The starting design is a three-helix minibinder of 64 residues, modelled against a putative bacterial pre-16S rRNA nuclease.

Target sequence: MELLSTGNMENENRILALDIGEKRVGTAISDPLGYTAQPGPTLERKPEEQFWRKLEELLATWSVRCAVVGLPIGLGGQKTSPSYIAVMEFLRQAQQKWPEIEWKTWDERLTTTQAIQILSAAPGKKRRDKSLRDQIAAQLILDSYLRSPKGRSGV

Starting binder: MVKLSEREKEIFRRRVEYLKSQPQFVKGYDIDSNVNAFTQMFLILRRIKPVSLKEFKEIYEEVV

Co-folded model of the target and the binder:
């Protein structure tokens, strides 16, 4: 068709963060300069085909080349929880579908607790909204990655 | 209560304006504008000055 994105290529280098849950996946996306962690859509895990299609659309919309996936490691450093296994299975499939995208992991210990605290502290009456909590958790993952030296050097 | 220096206030203001200049891409979901503003401002400020959530809430309530 046409080169609609030619003038925007250097502004489309955004990092996507995902908070993989059993029922929902929270997302957050950075600005091109890495100053902000904006909330993204919360994606439903089921039906699974629709989940993968919506994720593909999100990745394409922002020309994502780097995605950071939270790892729910237990406070004792355990890597055996069902949540951890589910994230690793997600990563295996995502890397197969998009081998050109750099899929990184990020330790998300305590991000759920911090998300609850932020939601409770914010003004308004939606402190128990799970979708907002998931959005904030993804923002926390992304913000932490963007602030760290490890985020610049990869896994 | 934690106070921001004039330099910290200027950096914060510029980063908030930059955030507002960016496309907002969340669609198809209700976003509580107050929660979103609070969260994003907290994350922006935390990069400039290490503040706790409690300290930020006090700052936010005085400004907003």
């Amino acid at each position: 068709m046409e080169l609609l994105s030619t003038g925007n290529m250097e502004n489309e280098n955004r990092i996507l963060a995902l908070d993989i849950g059993e029922k929902r996946v929270g997302t957050a996306i950075s600005d091109p300069l890495g100053y902000t962690a904006q909330p993204g859509p919360t994606l439903e895990r089921k039906p699974e085909e629709q989940f993968w299609r919506k994720l593909e659309e999100l990745l394409a919309t922002w020309s994502v080349r780097c995605a950071v996936v939270g790892l729910p490691i237990g406070l004792g450093g355990q890597k055996t929880s069902p949540s951890y296994i589910a994230v690793m299975e997600f990563l295996r499939q995502a890397q197969q579908k998009w081998p050109e995208i750099e899929w990184k992991t990020w330790d998300e210990r305590l991000t759920t607790t911090q998300a609850i605290q932020i939601l409770s502290a914010a003004p308004g009456k939606k402190r128990r909204d799970k979708s907002l909590r998931d959005q904030i958790a993804a923002q926390l993952i992304l913000d932490s990655y963007l602030r760290s030296p490890k985020g610049r050097s990869g896994v | 209560m934690v106070k921001l220096s004039e330099r910290e206030k200027e950096i914060f203001r510029r980063r908030v304006e930059y955030l507002k200049s960016q496309p907002q891409f969340v669609k198809g979901y209700d976003i509580d504008s107050n929660v979103n503003a609070f969260t994003q401002m907290f994350l922006i400020l935390r990069r400039i000055k290490p503040v706790s959530l409690k300290e930020f809430k006090e700052i936010y309530e005085e400004v907003v």

The binder's second helix lies across target Pro39 and the helical surface around target Ile118 and Asp143. Its first helix meets target Tyr35, the following loop reaches target Trp62, and its third helix rests near target Ala121. Every structure and every verdict on binding here comes from prediction, with nothing measured. Each trial makes replacements in the template, the best binder so far.

## Trial 1: positions 26 and 42

What does V26L+F42V do, when Val26 rests on target Pro39 and Gly40, and Phe42 on target Ile118?

It ranks lower. Neither new residue keeps a lasting contact, and binder Arg46 loses its salt bridge to target Asp143. Valine is probably too short to replace the ring, though either replacement could be responsible.

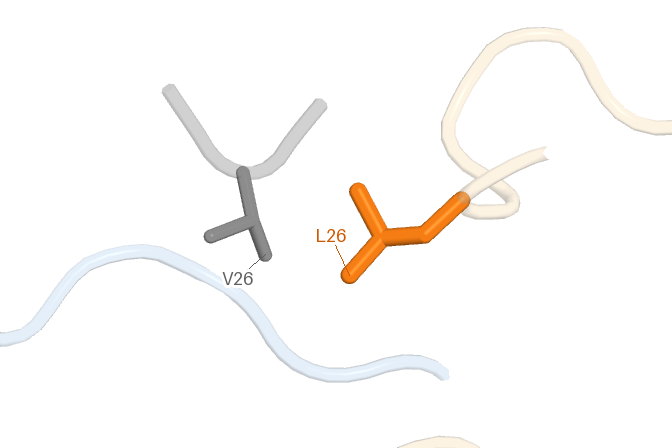
V26L, with the old binder laid onto the new pose and no target residue near enough to draw; close-ups show old side chains gray, new ones orange and target residues blue. Dashes in these pictures mark polar contacts in a single prediction; the discussion ignores those that don't recur across predictions.

## Trial 2: positions 18 and 36

Tyr18 hydrogen-bonds to target Asp31 and touches target Leu33 and Tyr35, while Asn36 lies against target Pro39. How does Y18F+N36Y fare?

The variant ranks far lower and cannot be placed reliably on the target. Losing the hydroxyl at 18 may matter, as may crowding target Pro39 with a large ring.

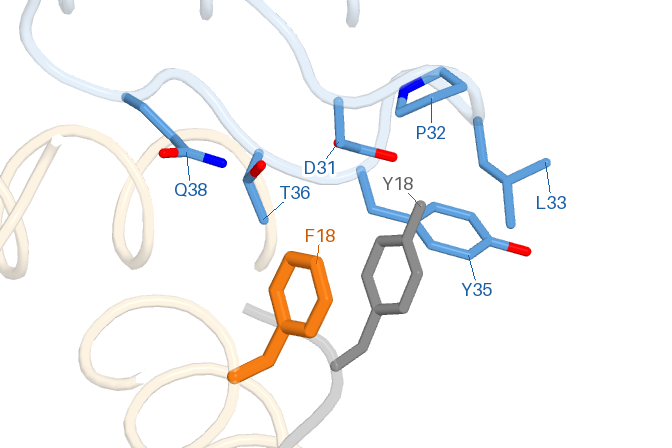
Y18F laid onto the earlier pose, near target Asp31, Leu33 and Tyr35.

## Trial 3: positions 25 and 42

What comes of F25Y+F42V, given that Phe25 nestles among target Ile29, Pro39 to Pro41, Leu58 and Trp62, and Phe42 covers target Ile118?

A lower rank follows. Both positions lose their hold, and binder Arg46 again parts from target Asp143. That loss recurs with F42V, casting suspicion on the valine without clearing the tyrosine.

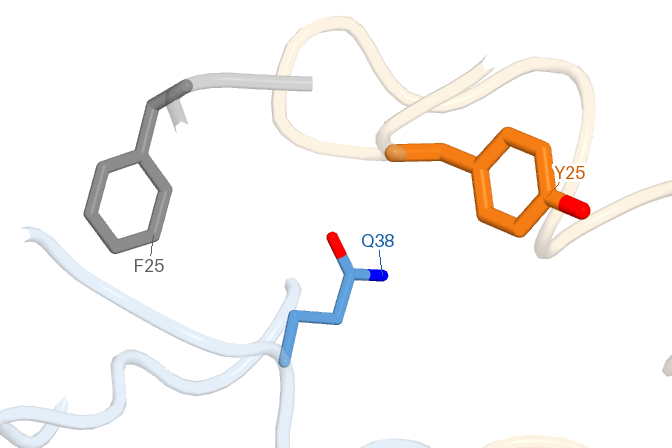
F25Y near target Gln38, with the old binder laid onto the new pose.

## Trial 4: positions 32, 35 and 40

Asp32 grazes target Leu132, Val35 sits among target Leu119, Ala122 and Leu132, and Gln40 meets target Pro39. Where does D32A+V35W+Q40S rank?

Far lower, with no dependable placement. Tryptophan may be too bulky for the valine's niche, but its effect cannot be separated from the other two.

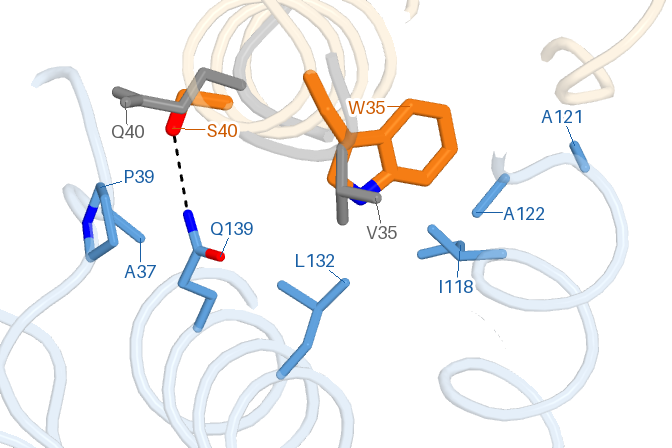
V35W and Q40S, with target Pro39, Ala122 and Leu132.

## Trial 5: positions 15 and 30

What happens with R15N+D30G, where Arg15 leans on target Tyr35 and Asp30 has no regular partner?

This pair ranks higher and becomes the template. Asn15 makes no lasting contact, and Gly30 only brushes target Leu132 and Gln135. The binder shifts, so that its Tyr18 leaves target Asp31 and Leu33. Its Tyr29 now touches target Gly40 and hydrogen-bonds to target Trp62 and, through its backbone, to target Gln135. Glycine's flexibility may let the loop settle, though neither replacement is tried alone.

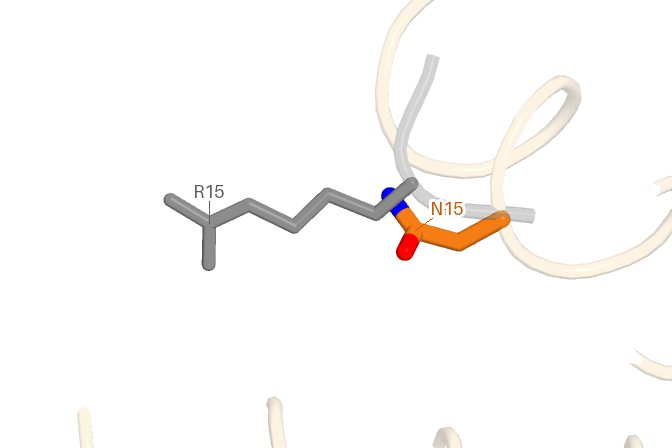
R15N, with the old binder laid onto the new pose and no target residue within drawing range.

## Trial 6: positions 18, 32 and 46

Tyr18 now lacks a partner, Asp32 pairs with target Lys126 and touches target Leu132, and Arg46 pairs with target Asp143 near target Arg147. What does Y18R+D32A+R46Q bring?

The design ranks lower. Arg18 finds no partner, Ala32 and Gln46 make only glancing contact, and binder Tyr29 loses its hydrogen bonds. Removing the charges behind the salt bridges is a likely cost.

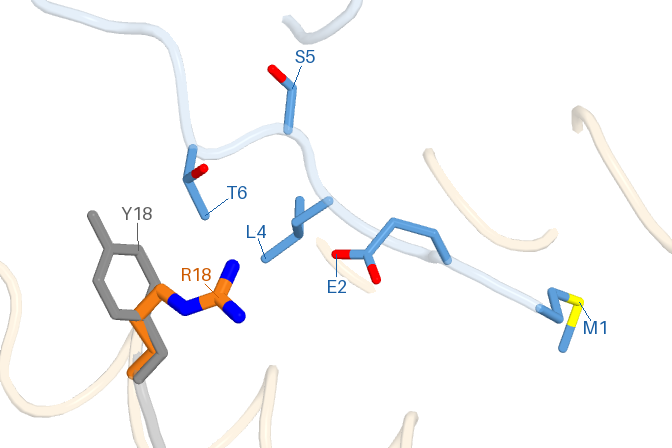
Y18R, with target Met1, Glu2, Leu4 and Ser5.

## Trial 7: positions 38 and 47

Phe38 covers target Ile118 and Ala121 to Pro123, while Arg47 pairs with target Asp143 and bonds to the backbone of target Tyr35. How does F38Q+R47Q compare?

It ranks lower than the template. The binder sits differently, with Gln38 just skimming target Pro123 and Gln47 hydrogen-bonding to target Ala37 and Arg147. These bonds apparently cannot make up for the lost nonpolar cover and charge pairing.

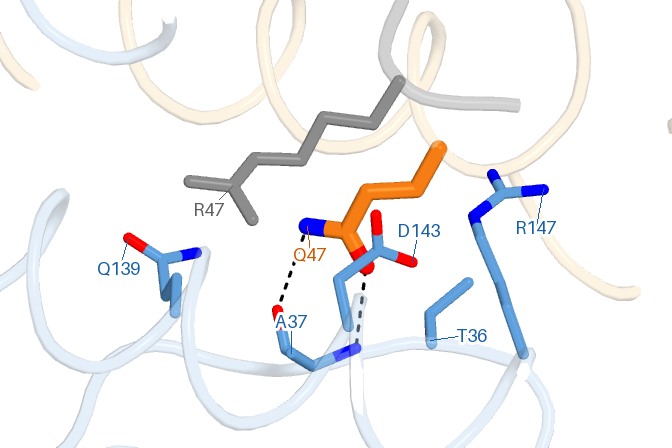
R47Q with target Ala37, Asp143 and Arg147, the old binder laid onto the new pose.

## Trial 8: positions 24 and 61

Neither Gln24 nor Glu61 consistently touches the target. What is the effect of Q24E+E61D?

The result ranks higher and is carried forward. Both new residues also stay clear of the target, while binder Gln40 gains contact with target Gln38. The contacts offer little explanation for the gain.

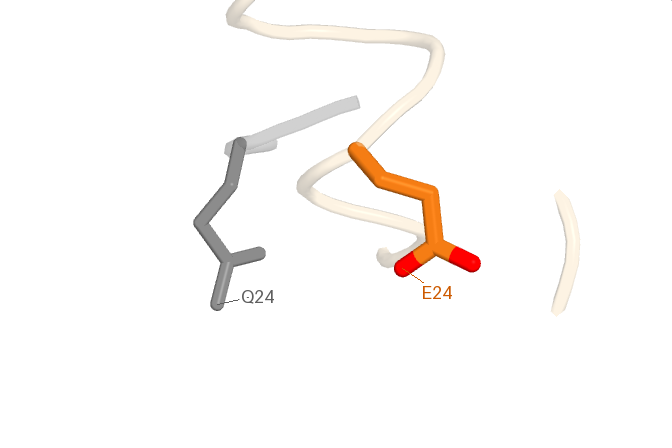
Q24E, with the old binder laid onto the new pose and no target residue near enough to show.

## Trial 9: positions 38, 39 and 44

What follows from F38L+T39D+I44M, when Phe38 spans target Ile118 to Pro123, Thr39 meets target Ile118 and Ile136, and Ile44 touches target Thr36?

The variant ranks far lower, and its position on the target is uncertain. Burying a charged aspartate between isoleucines is a plausible cause, and the smaller residue at 38 may add to it.

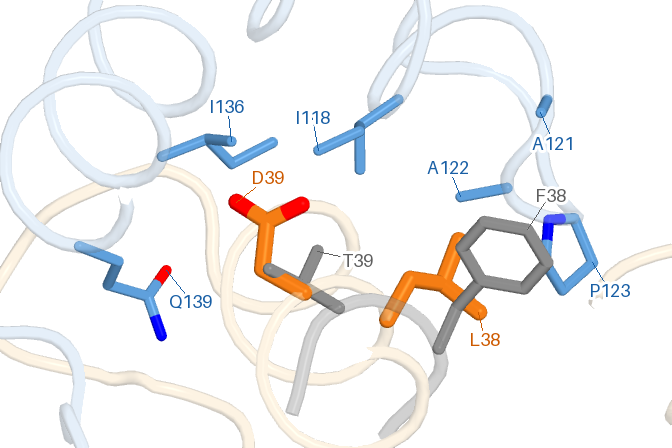
F38L and T39D laid onto the earlier pose, near target Ile118, Pro123 and Ile136.

## Trial 10: positions 42 and 57

Phe42 rests on target Ile118, and Lys57 touches target Ala121 and bonds to its backbone. Where does F42Y+K57E land?

It comes out lower. Both keep their neighbors, but Glu57 loses the hydrogen bond, which a carboxylate cannot donate. Binder Tyr18 regains target Asp31 and Leu33, while binder Phe25 leaves target Trp62. The lost bond or the added hydroxyl could explain the drop.

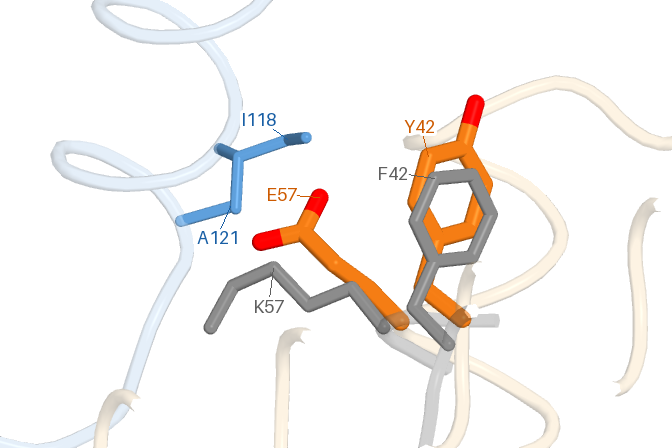
K57E and F42Y, with target Ile118 and Ala121.

## Trial 11: positions 31 and 39

How does I31V+T39V do, with Ile31 against target Pro39 and Thr39 between target Ile118 and Ile136?

The rank is essentially unchanged, and the template stays. Val31 keeps target Pro39, Val39 keeps only target Ile136, and binder Val35 gains target Ala122. Both sites seem to tolerate a compact, uncharged, branched side chain.

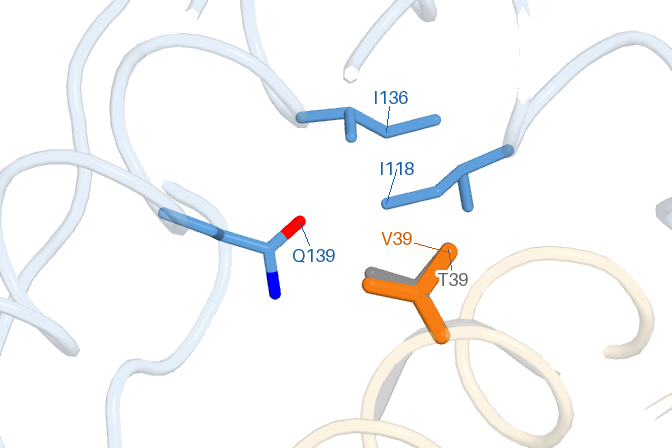
T39V, with target Ile118, Ile136 and Gln139.

## Trial 12: positions 29, 31 and 36

Tyr29 lies along target Gly40, Pro41 and Trp62, bonding to the last, while Ile31 and Asn36 flank target Pro39. What does Y29M+I31Q+N36S change?

This combination ranks lower. Met29 keeps the backbone bond to target Gln135 but loses target Trp62. Gln31 adds a hydrogen bond to target Gln139, and Ser36 hardly reaches target Pro39. Losing tyrosine's ring and hydroxyl may outweigh the new bond.

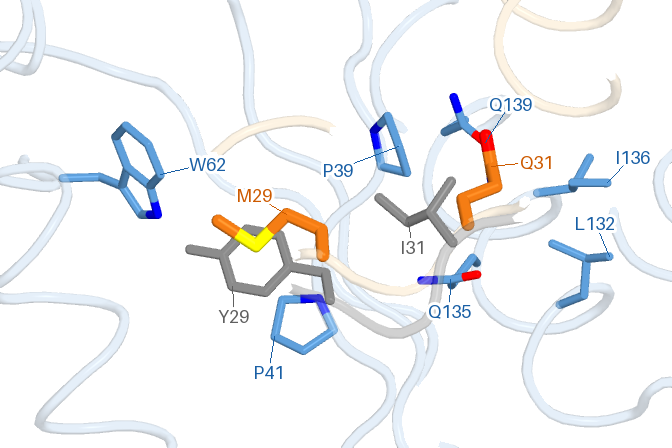
Y29M and I31Q, with target Pro39, Trp62 and Gln139.

## Trial 13: positions 31 and 42

What about I31V+F42A, where Ile31 touches target Pro39 and Phe42 touches target Ile118?

The pair ranks lower. Val31 retains its contact, but Ala42 falls short of the target. Since I31V appears tolerated in trial 11, removing the ring is the likelier cause.

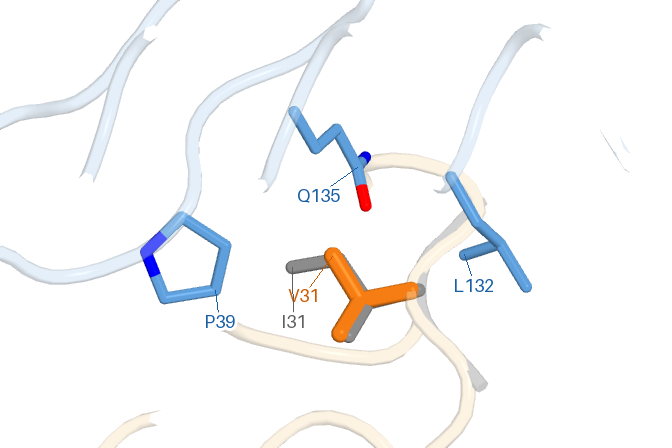
I31V, with target Pro39, Leu132 and Gln135.

## Trial 14: positions 42 and 60

Phe42 covers target Ile118, and Tyr60 lies against target Pro123. How does F42L+Y60D turn out?

It ranks far lower. Leu42 still reaches target Ile118, but Asp60 loses contact and binder Lys57 no longer rests on target Ala121. Aromatic rings sit well on proline, so losing Tyr60 may loosen the third helix's hold, although Leu42 could share the blame.

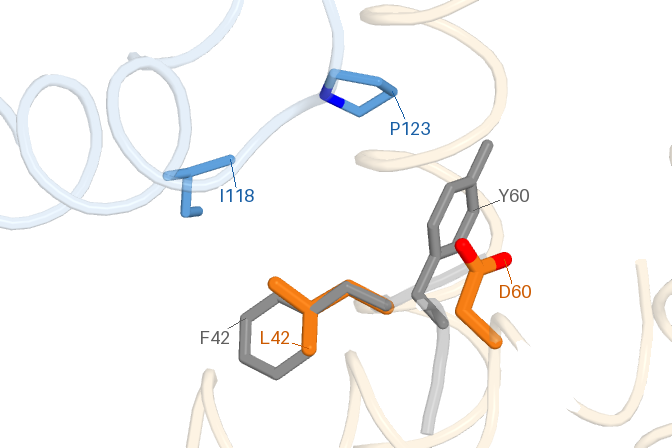
F42L and Y60D, with target Ile118 and Pro123.

## Trial 15: positions 25, 34 and 50

Phe25 now touches target Gln38 and Trp62, Asn34 meets target Pro123, and Pro50 has no regular partner. What does F25Y+N34D+P50G yield?

The design ranks higher and takes over as template. Tyr25 keeps target Trp62, Asp34 keeps target Pro123, and Gly50 stays clear. Binder Gly30 gains a backbone hydrogen bond to target Gln135, perhaps steadying the loop. F25Y also features in the lower-ranked trial 3, on another template, so tyrosine cannot simply take the credit.

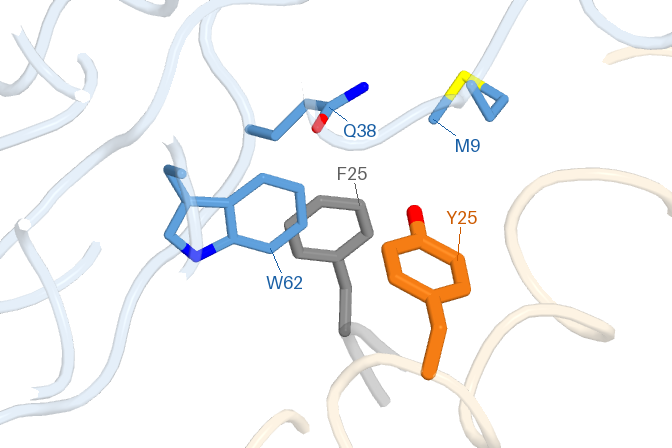
F25Y with target Met9, Gln38 and Trp62, the old binder laid onto the new pose.

## Trial 16: positions 36, 40 and 43

Asn36, Gln40 and Leu43 touch target Pro39, Gln38 and Asp143, respectively. Where does N36A+Q40N+L43Y rank?

Far lower than the template. Ala36 keeps its contact, Asn40 only grazes the target, and Tyr43 reaches target Ile118, Gln139 and Leu140 and bonds to the backbone of target Ile136. However, binder Tyr29 and Gly30 lose their bonds to target Gln135. The larger ring may gain its contacts by displacing the loop.

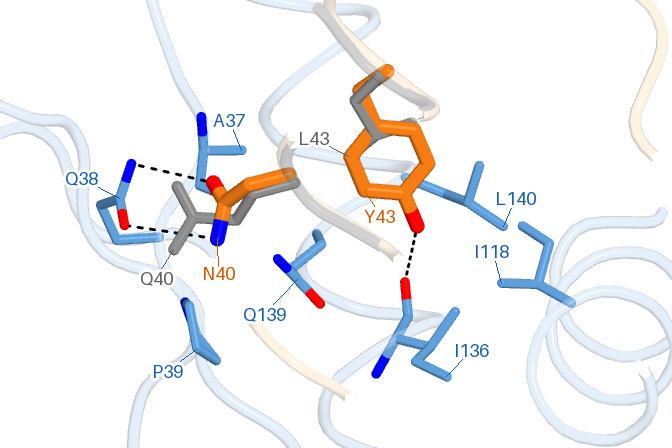
L43Y and Q40N, with target Gln38, Ile136, Gln139 and Leu140.

## What the target favors

The best design comes from trial 15 and carries R15N+Q24E+F25Y+D30G+N34D+P50G+E61D. It ranks far higher than the start, with a confidently predicted interface.

Final binder: MVKLSEREKEIFRRNVEYLKSQPEYVKGYGIDSDVNAFTQMFLILRRIKGVSLKEFKEIYDEVV

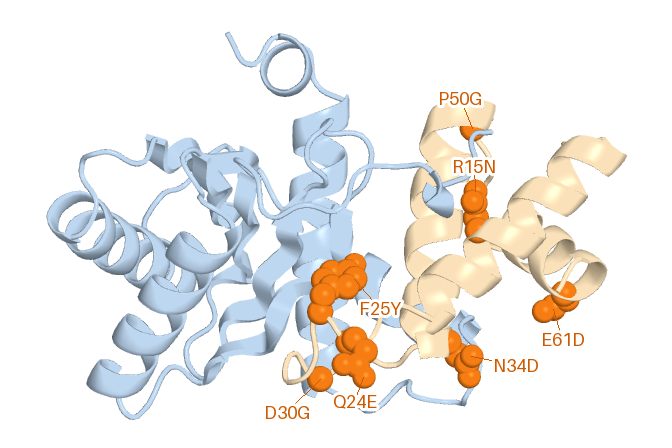
The final complex, with the target pale blue, the binder pale orange and side chains that differ from the start as orange spheres.

In this model the binder's first helix also meets the target's N-terminus, where binder Asn15 bonds to the backbone of target Glu2 and Leu4.

The predictions favor aromatic cover for the target's nonpolar patch from Ile118 to Pro123, supplied by binder Phe38, Phe42 and Tyr60, with compact, uncharged residues at binder positions 35 and 39. They favor binder Tyr29 against target Trp62, and a loop containing Gly30 whose backbone reaches target Gln135. Around the edge, they favor binder Asp32 opposite target Lys126, binder Arg46 and Arg47 opposite target Asp143, and binder Lys57 at the backbone of target Ala121.

Because replacements always come in groups, the cautions are tentative. The predictions disfavor shrinking the aromatic residues, neutralizing the salt bridges, putting charge at binder position 39, and adding large rings at binder positions 35, 36 or 43.